# Residue replacements in an antibody Fv against a gamma-glutamylcyclotransferase family protein

The target is a gamma-glutamylcyclotransferase family protein from an Alphaproteobacteria bacterium.

Target sequence: MHNIFVYGTLKRGYPNFDTGMGGTAFVGAYRTVELYPLVIGGPWLSPNLIDEPGVGHQVTGEIFTATDEAVEFLDHFEMTHIAIGYRRVERSFEALDGDTVTTAWVYVRDRENIDGAIEELTDTYPLDQRYIIPSKRPKT

Starting Fv, numbered sequentially along each chain: VH: EVQLVESGGGLVQPGKSLKLSCEASGFTFSDSSMHWVRQAPGRGLESVAYIRSDGSTIKYADAVKGRFTVSRDNAKNLLFLQMNILKSEDTAMYYCARDEYGLDYWGQGTMVTVSS VL: DIQMTQSPSSLPASLGDRVTINCQASQDTFNGVNWYQQKPGKAPKLLIYYIEYLADGVPSRFSGSGSGRDSSFTISSLESEDIGSYYCQQNIFGRSTFGPGTKLEIK

Structure prediction before any mutation:
Amino acid sequence: MHNIFVYGTLKRGYPNFDTGMGGTAFVGAYRTVELYPLVIGGPWLSPNLIDEPGVGHQVTGEIFTATDEAVEFLDHFEMTHIAIGYRRVERSFEALDGDTVTTAWVYVRDRENIDGAIEELTDTYPLDQRYIIPSKRPKT
Amino acid sequence: EVQLVESGGGLVQPGKSLKLSCEASGFTFSDSSMHWVRQAPGRGLESVAYIRSDGSTIKYADAVKGRFTVSRDNAKNLLFLQMNILKSEDTAMYYCARDEYGLDYWGQGTMVTVSS
Amino acid sequence: DIQMTQSPSSLPASLGDRVTINCQASQDTFNGVNWYQQKPGKAPKLLIYYIEYLADGVPSRFSGSGSGRDSSFTISSLESEDIGSYYCQQNIFGRSTFGPGTKLEIK
Repeated sequence: MHNIFVYGTLKRGYPNFDTGMGGTAFVGAYRTVELYPLVIGGPWLSPNLIDEPGVGHQVTGEIFTATDEAVEFLDHFEMTHIAIGYRRVERSFEALDGDTVTTAWVYVRDRENIDGAIEELTDTYPLDQRYIIPSKRPKT
Repeated sequence: EVQLVESGGGLVQPGKSLKLSCEASGFTFSDSSMHWVRQAPGRGLESVAYIRSDGSTIKYADAVKGRFTVSRDNAKNLLFLQMNILKSEDTAMYYCARDEYGLDYWGQGTMVTVSS
Repeated sequence: DIQMTQSPSSLPASLGDRVTINCQASQDTFNGVNWYQQKPGKAPKLLIYYIEYLADGVPSRFSGSGSGRDSSFTISSLESEDIGSYYCQQNIFGRSTFGPGTKLEIK
């Protein structure tokens, strides 16, 4: 079993939760221990946690437990097999209720891999109607 | 527009070799993982080989391990399949395909016939 | 390897019919099942990915459902252009594997 931290469209009530997080179990609300930039960017206006620790904000999100198989599915869903896709890394998170720190996998991006304009966020990705779900993306 | 064009098929004798090529255009080839998928006449689809965008992960069907080698030249937008020690059961249409959420673009295929 | 099976193997149907093709996996595939259409003499075309998402340009009469080990593909009202073979695929775990196909024919 692994801990997975999600901060974007995979959060409960967000567009990709049902497709991506099936077979996982909710643990709680957490935030990154380190500061990270959180941005909306790319052709689909996706949320991106930028792998630049020490810059930005403590980013809030949710931790789930997942089997090895669920992680393997998420790796594909997050396009880790594409060079400019997300990368899965292990980082530290603290519970929003104040006294627990744990490690979890999280999907991050390198800033150079985000094409086009970037919108900086602060600590939280809101439900953003501009996000283009996978089924609505043009093939080019 | 996305295009994949296979070449290098033909009639060969058992035990001989062929090298297939797939030329990609209309997308950033170096960002994409690629597959070779084959289809024997009148039969279904069979995944033959997979190669990650950076070449770091390669997977083969058991039937071709040790005989086939997939490779890519990202500078030239080329995917290759080197097929050695060909057998009659390797007779098939060979497709290259781009892997995103699924195999979303396919070439038209190149026919390989292995016969005496 | 995950084995994928399909039923039926051959499906004669009339224009306007609702058509359903079933796919079973030898182990849990989560939502990692895709569907392809192959018309005679043509390369396969991705129709559905992640169980239920339609690929770009695919008509809304096509749909997918299911999860885990059992999934299905439905054409709500069959049209003459839908003749061909249909394949399910898992592309997540280990080597990618396809179902054996279902041949859809107009009676």

All structures and effects on binding described here are computed predictions, not laboratory measurements.

## Round 1: light I92Y

Against the starting template, light I92Y is predicted to leave the Fv a far poorer binder. In CDR-L3, I92 rests against target F73 and H76. The variant cannot be placed reliably on the target, which suggests that a bulky aromatic ring fits badly beside this helix. Isoleucine stays.

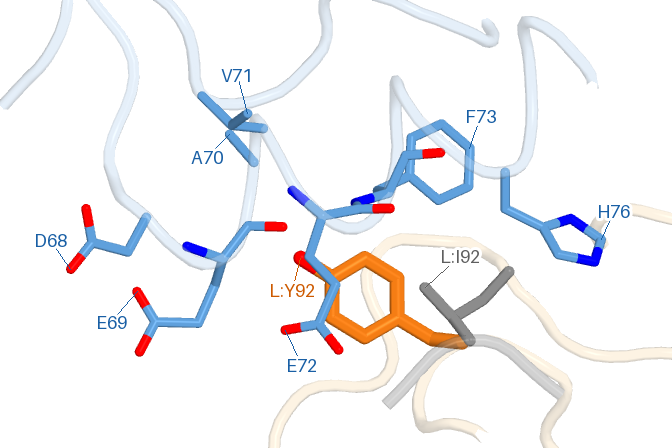
Light I92Y overlaid on the template's pose, with the old side chain gray, the new one orange, and target residues including F73 and H76 blue. Only one of the repeated predictions is pictured each time, with dashes for its possible hydrogen bonds; the text goes by what most predictions agree on, which may be fewer bonds.

## Round 2: light N91I

Light N91I is probably indistinguishable from the template in predicted binding. In CDR-L3, asparagine only grazes target H76, whereas isoleucine packs against it. Heavy D99 gains a hydrogen bond to that histidine, but light I92 loses contact with it, among other shifts. Gains and losses may cancel, and the replacement is not adopted.

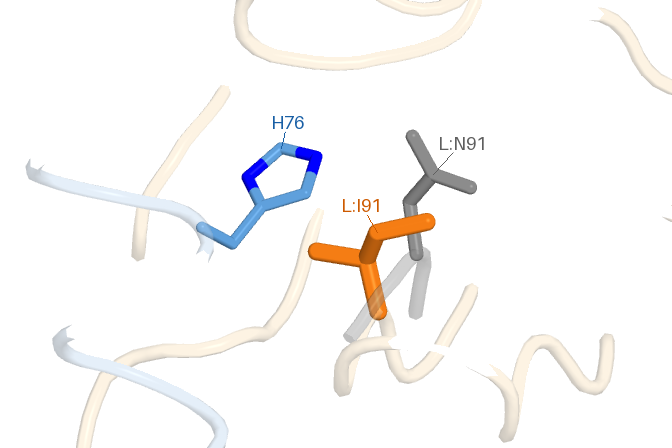
Light N91I beside target H76.

## Round 3: light Y53N

Against the target, the light Y53N variant is predicted to perform far worse than the template. This CDR-L2 tyrosine hydrogen-bonds to target T19 and lies against T19, P134 and S135. Asparagine is probably too short to bridge them, and no dependable binding arrangement emerges. Tyrosine is retained.

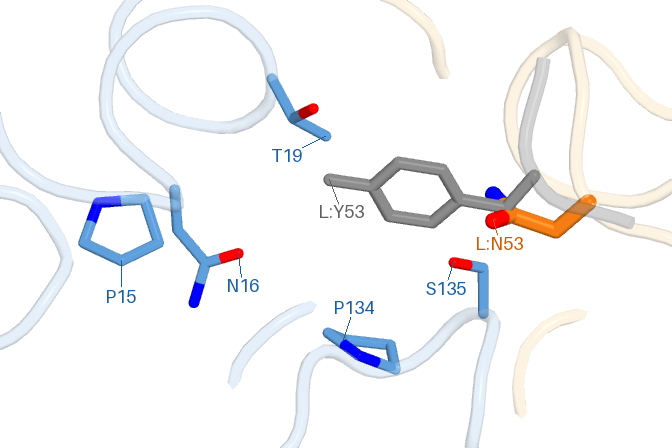
Light Y53N with target T19, P134 and S135.

## Round 4: heavy Y101F

Heavy Y101F is predicted to make a poorer binder than the template. In CDR-H3, Y101 contacts target M79 and P134 and hydrogen-bonds to R137. Removing the hydroxyl may matter here, but the variant's placement is too uncertain to establish a cause. The template stands.

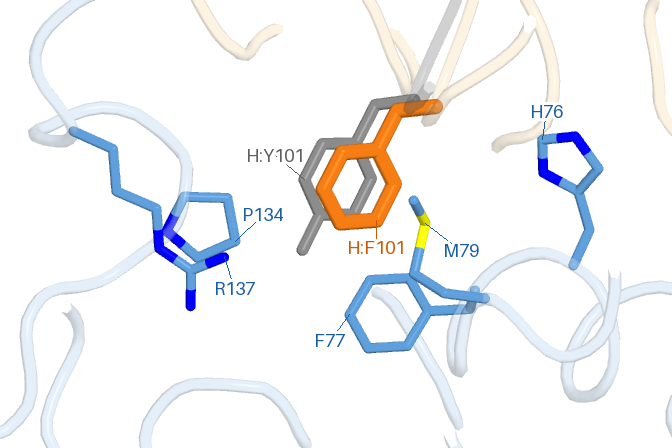
Heavy Y101F with target M79, P134 and R137.

## Round 5: heavy S53F

Heavy S53F is expected to bind far more tightly than the template. The CDR-H2 serine hydrogen-bonds to the backbone of target A83, while phenylalanine instead lies across H81, I82 and A83. Heavy D31 and D99 also gain packing on this loop, though heavy Y105 leaves target K139. Broader surface burial plausibly outweighs the lost bond. This variant becomes the template.

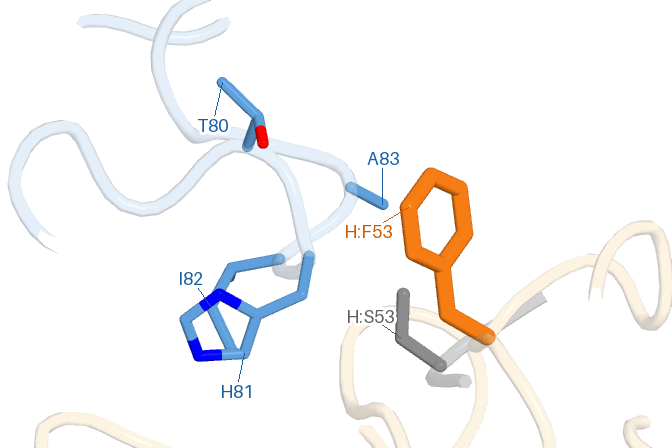
Heavy S53F with target H81, I82 and A83.

## Round 6: light Y49H

The light Y49H variant performs far worse than the template in the predictions. This framework tyrosine sits against target P134, and with histidine the complex has no reliable geometry. The smaller, more polar ring may support the proline or the neighbouring CDR-L2 less well. Tyrosine stays.

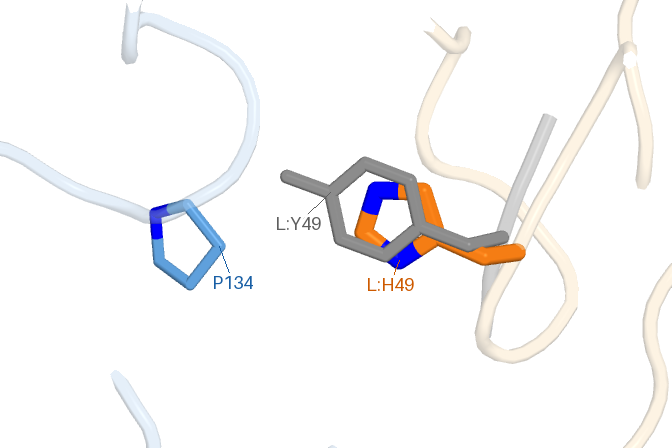
Light Y49H beside target P134.

## Round 7: heavy Y101S

Against the template, heavy Y101S is predicted to leave binding essentially unchanged. In the current template, Y101 only brushes target H76 and M79, and serine does the same. The contrast with round 4 may reflect the reduced role of this side chain after heavy S53F. Serine is not carried forward.

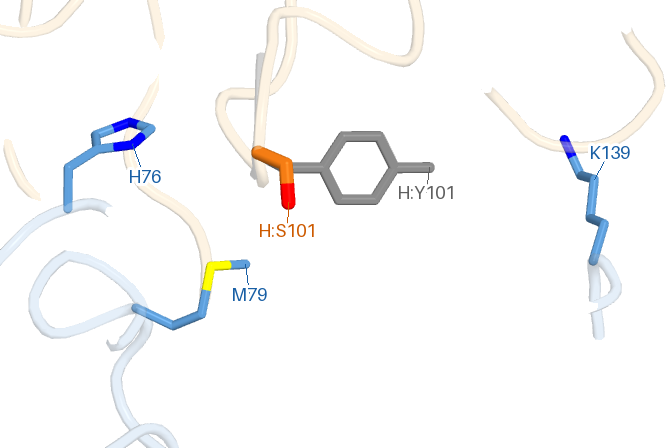
Heavy Y101S with target H76 and M79.

## Round 8: heavy F53Y, heavy Y101F and light F30G

Together, heavy F53Y, heavy Y101F and light F30G are expected to bind far more loosely than the template. Glycine removes a CDR-L1 ring that covers target G22, E69, A70 and F73. Heavy position 53 gains a hydroxyl near target H81 to A83, and the lightly engaged heavy 101 loses one. No trustworthy pose results, and no single replacement can be blamed. All are discarded.

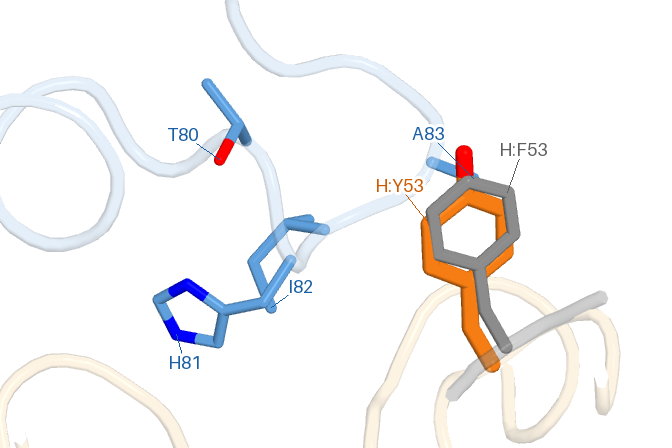
Heavy F53Y with target H81, I82 and A83.

## Round 9: heavy S32Y, light I51A and light N91I

The variant combining heavy S32Y, light I51A and light N91I is predicted to perform better than the template. Heavy Y32, in CDR-H1, turns a glancing contact with target I82 into packing, and light I91 does likewise at target H76. Light position 51, in CDR-L2, has no consistent target contact either way. Heavy S33 gains a backbone hydrogen bond with target H81.

The added packing may explain the gain, but N91I alone is neutral in round 2 and the others are not tested separately. All three enter the template.

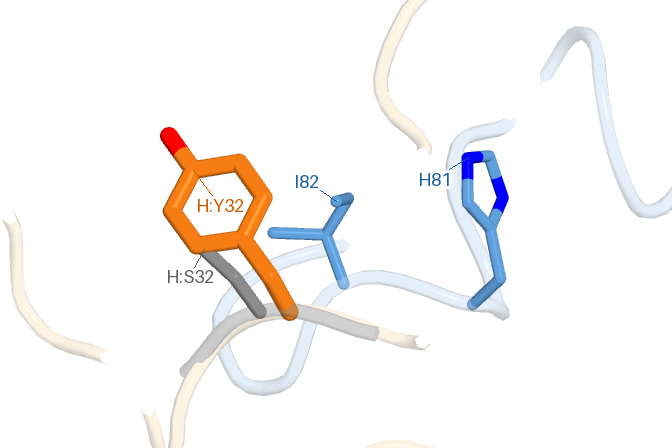
Heavy S32Y with target H81 and I82.

## Round 10: heavy S33D

Heavy S33D is predicted to leave the Fv a far poorer binder than the template. In CDR-H1, S33 hydrogen-bonds to the backbone of target H81 through both its side chain and its main chain. Aspartate touches H81 but loses these bonds, probably because a larger, charged group cannot substitute for the hydroxyl. Serine stays.

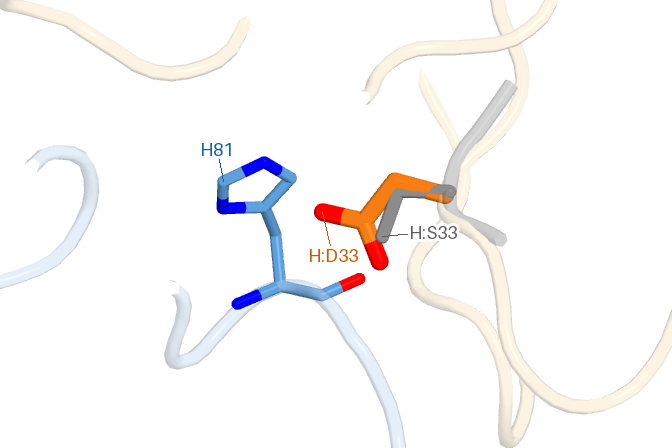
Heavy S33D beside target H81.

## Round 11: light F30L

Light F30L is probably tighter than the template in modelled binding. Phenylalanine contacts target G23, E69 and A70, while leucine keeps E69 and A70 and exchanges G23 for G22. A smaller hydrophobic group may sit more comfortably here, although such similar contacts do not clearly explain the gain. Leucine joins the template.

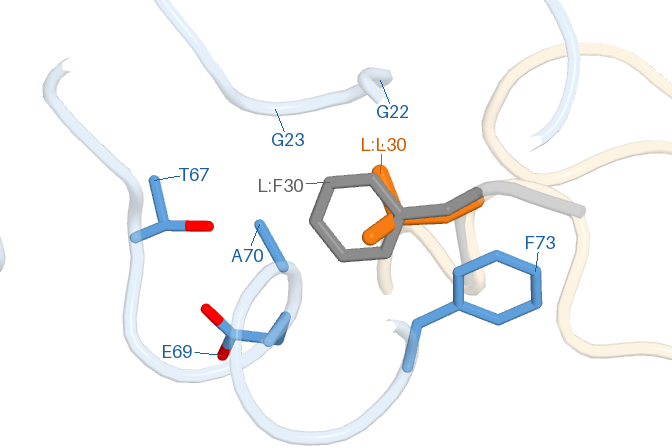
Light F30L with target G22, G23, E69 and A70.

## Round 12: light I92L

The light I92L variant is computed to perform on par with the template. Its packing shifts from target E69 and E72 to E72 and F73, and light Y49 gains packing on target P134. Taken with round 1, this suggests that the site suits a medium aliphatic side chain. The template is unchanged.

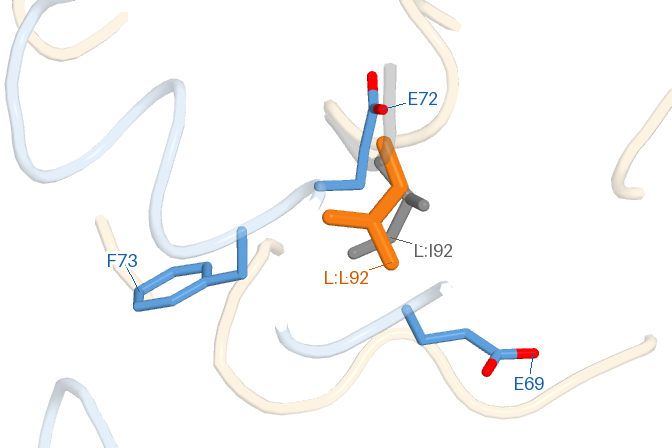
Light I92L with target E69, E72 and F73.

## Round 13: light Y49E

Against the template, light Y49E is predicted to give a poorer binder. Tyrosine now only skims target P134, and glutamate makes no lasting contact, although light Y53 gains a hydrogen bond to target N16. So small a contact loss hardly explains the result. As with histidine, weaker support for CDR-L2 is possible. Tyrosine is kept.

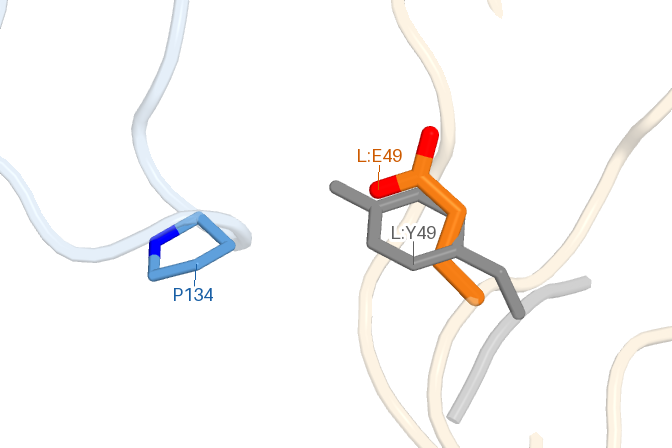
Light Y49E near target P134.

## Round 14: light Y50F

Light Y50F is probably indistinguishable from the template in computed affinity. Either CDR-L2 ring nestles against target F73, H76 and F77. The tyrosine's hydrogen bonds to H76 disappear, as do those from heavy D99 to target H76 and light D56 to target K139. Ring packing therefore seems more important than the hydroxyl. The template keeps tyrosine.

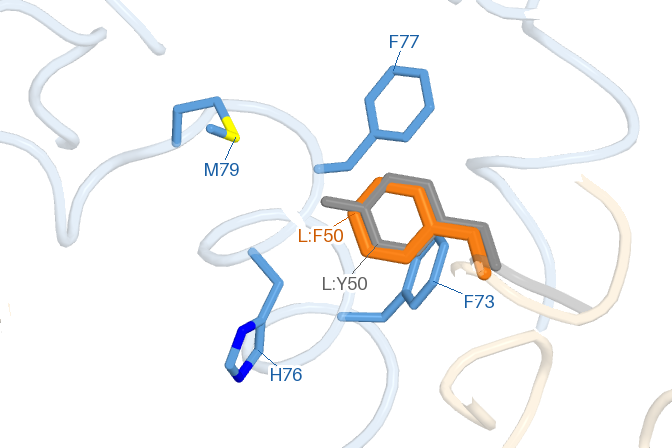
Light Y50F with target F73, H76 and F77.

## Round 15: heavy D99G

Against the target, the heavy D99G variant is predicted to perform worse than the template. This CDR-H3 aspartate hydrogen-bonds to target H76 and packs against H81, whereas glycine scarcely reaches H81 and I82. New contacts elsewhere do not compensate. Since round 14 loses the H76 bond without evident cost, lost packing or added loop flexibility is the likelier cause. Aspartate stays.

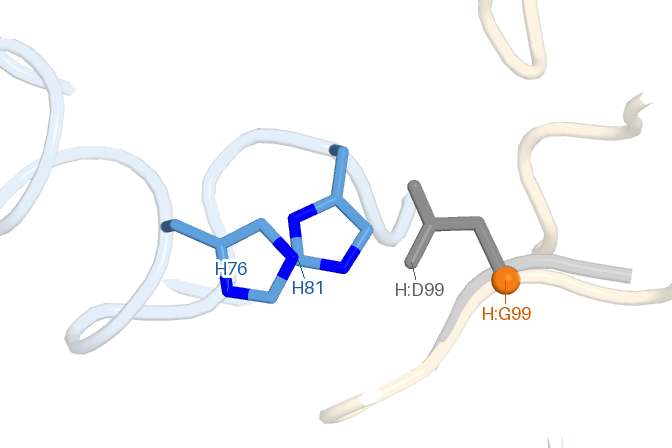
Heavy D99G with target H76 and H81.

## Round 16: light N31K

Light N31K is predicted to leave binding about where the template has it. The CDR-L1 asparagine hydrogen-bonds to the backbone of target T19 and contacts F73. Lysine lies against both, so its long aliphatic stem may offset the lost bond. It is not adopted.

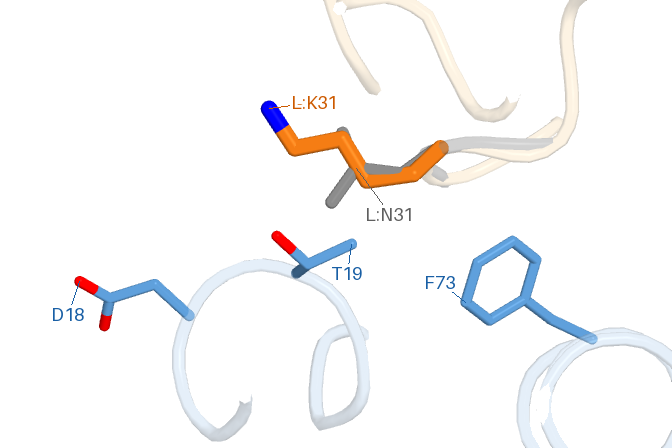
Light N31K with target D18, T19 and F73.

## Final design

The best design is the template from round 11, carrying heavy S32Y and S53F with light F30L, I51A and N91I. It is predicted to bind far better than the starting Fv, and its interface is modelled with confidence.

Final sequence: VH: EVQLVESGGGLVQPGKSLKLSCEASGFTFSDYSMHWVRQAPGRGLESVAYIRFDGSTIKYADAVKGRFTVSRDNAKNLLFLQMNILKSEDTAMYYCARDEYGLDYWGQGTMVTVSS VL: DIQMTQSPSSLPASLGDRVTINCQASQDTLNGVNWYQQKPGKAPKLLIYYAEYLADGVPSRFSGSGSGRDSSFTISSLESEDIGSYYCQQIIFGRSTFGPGTKLEIK

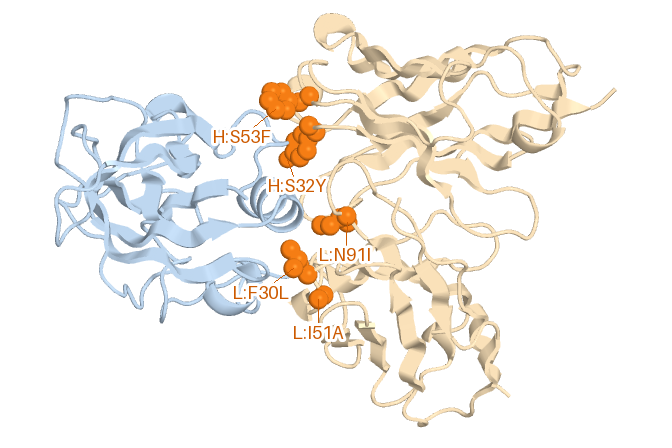
The final complex, with the target pale blue, the Fv pale orange and the side chains that differ from the start as orange spheres.

## What the predictions favor

On the target loop from H81 to A83, the predictions favor aromatic packing alongside backbone hydrogen bonds. Heavy F53 gives the clearest gain, heavy S33 supplies a small hydroxyl side chain, and heavy D99 is preferred to glycine. Heavy Y32 also packs here, though its benefit is seen only in combination.

Along the target helix from E69 to F77, they favor hydrophobic side chains of suitable size: leucine at light 30, isoleucine or leucine at light 92, and a ring at light 50, with or without its hydroxyl. Near target T19 and P134, they favor keeping light Y53 and Y49.

The replacements to avoid are aspartate at heavy 33, glycine at heavy 99, tyrosine at light 92, and smaller polar or charged residues at light 49 and 53. Heavy 101 tolerates serine in one template but not phenylalanine in another, so tyrosine remains the cautious choice.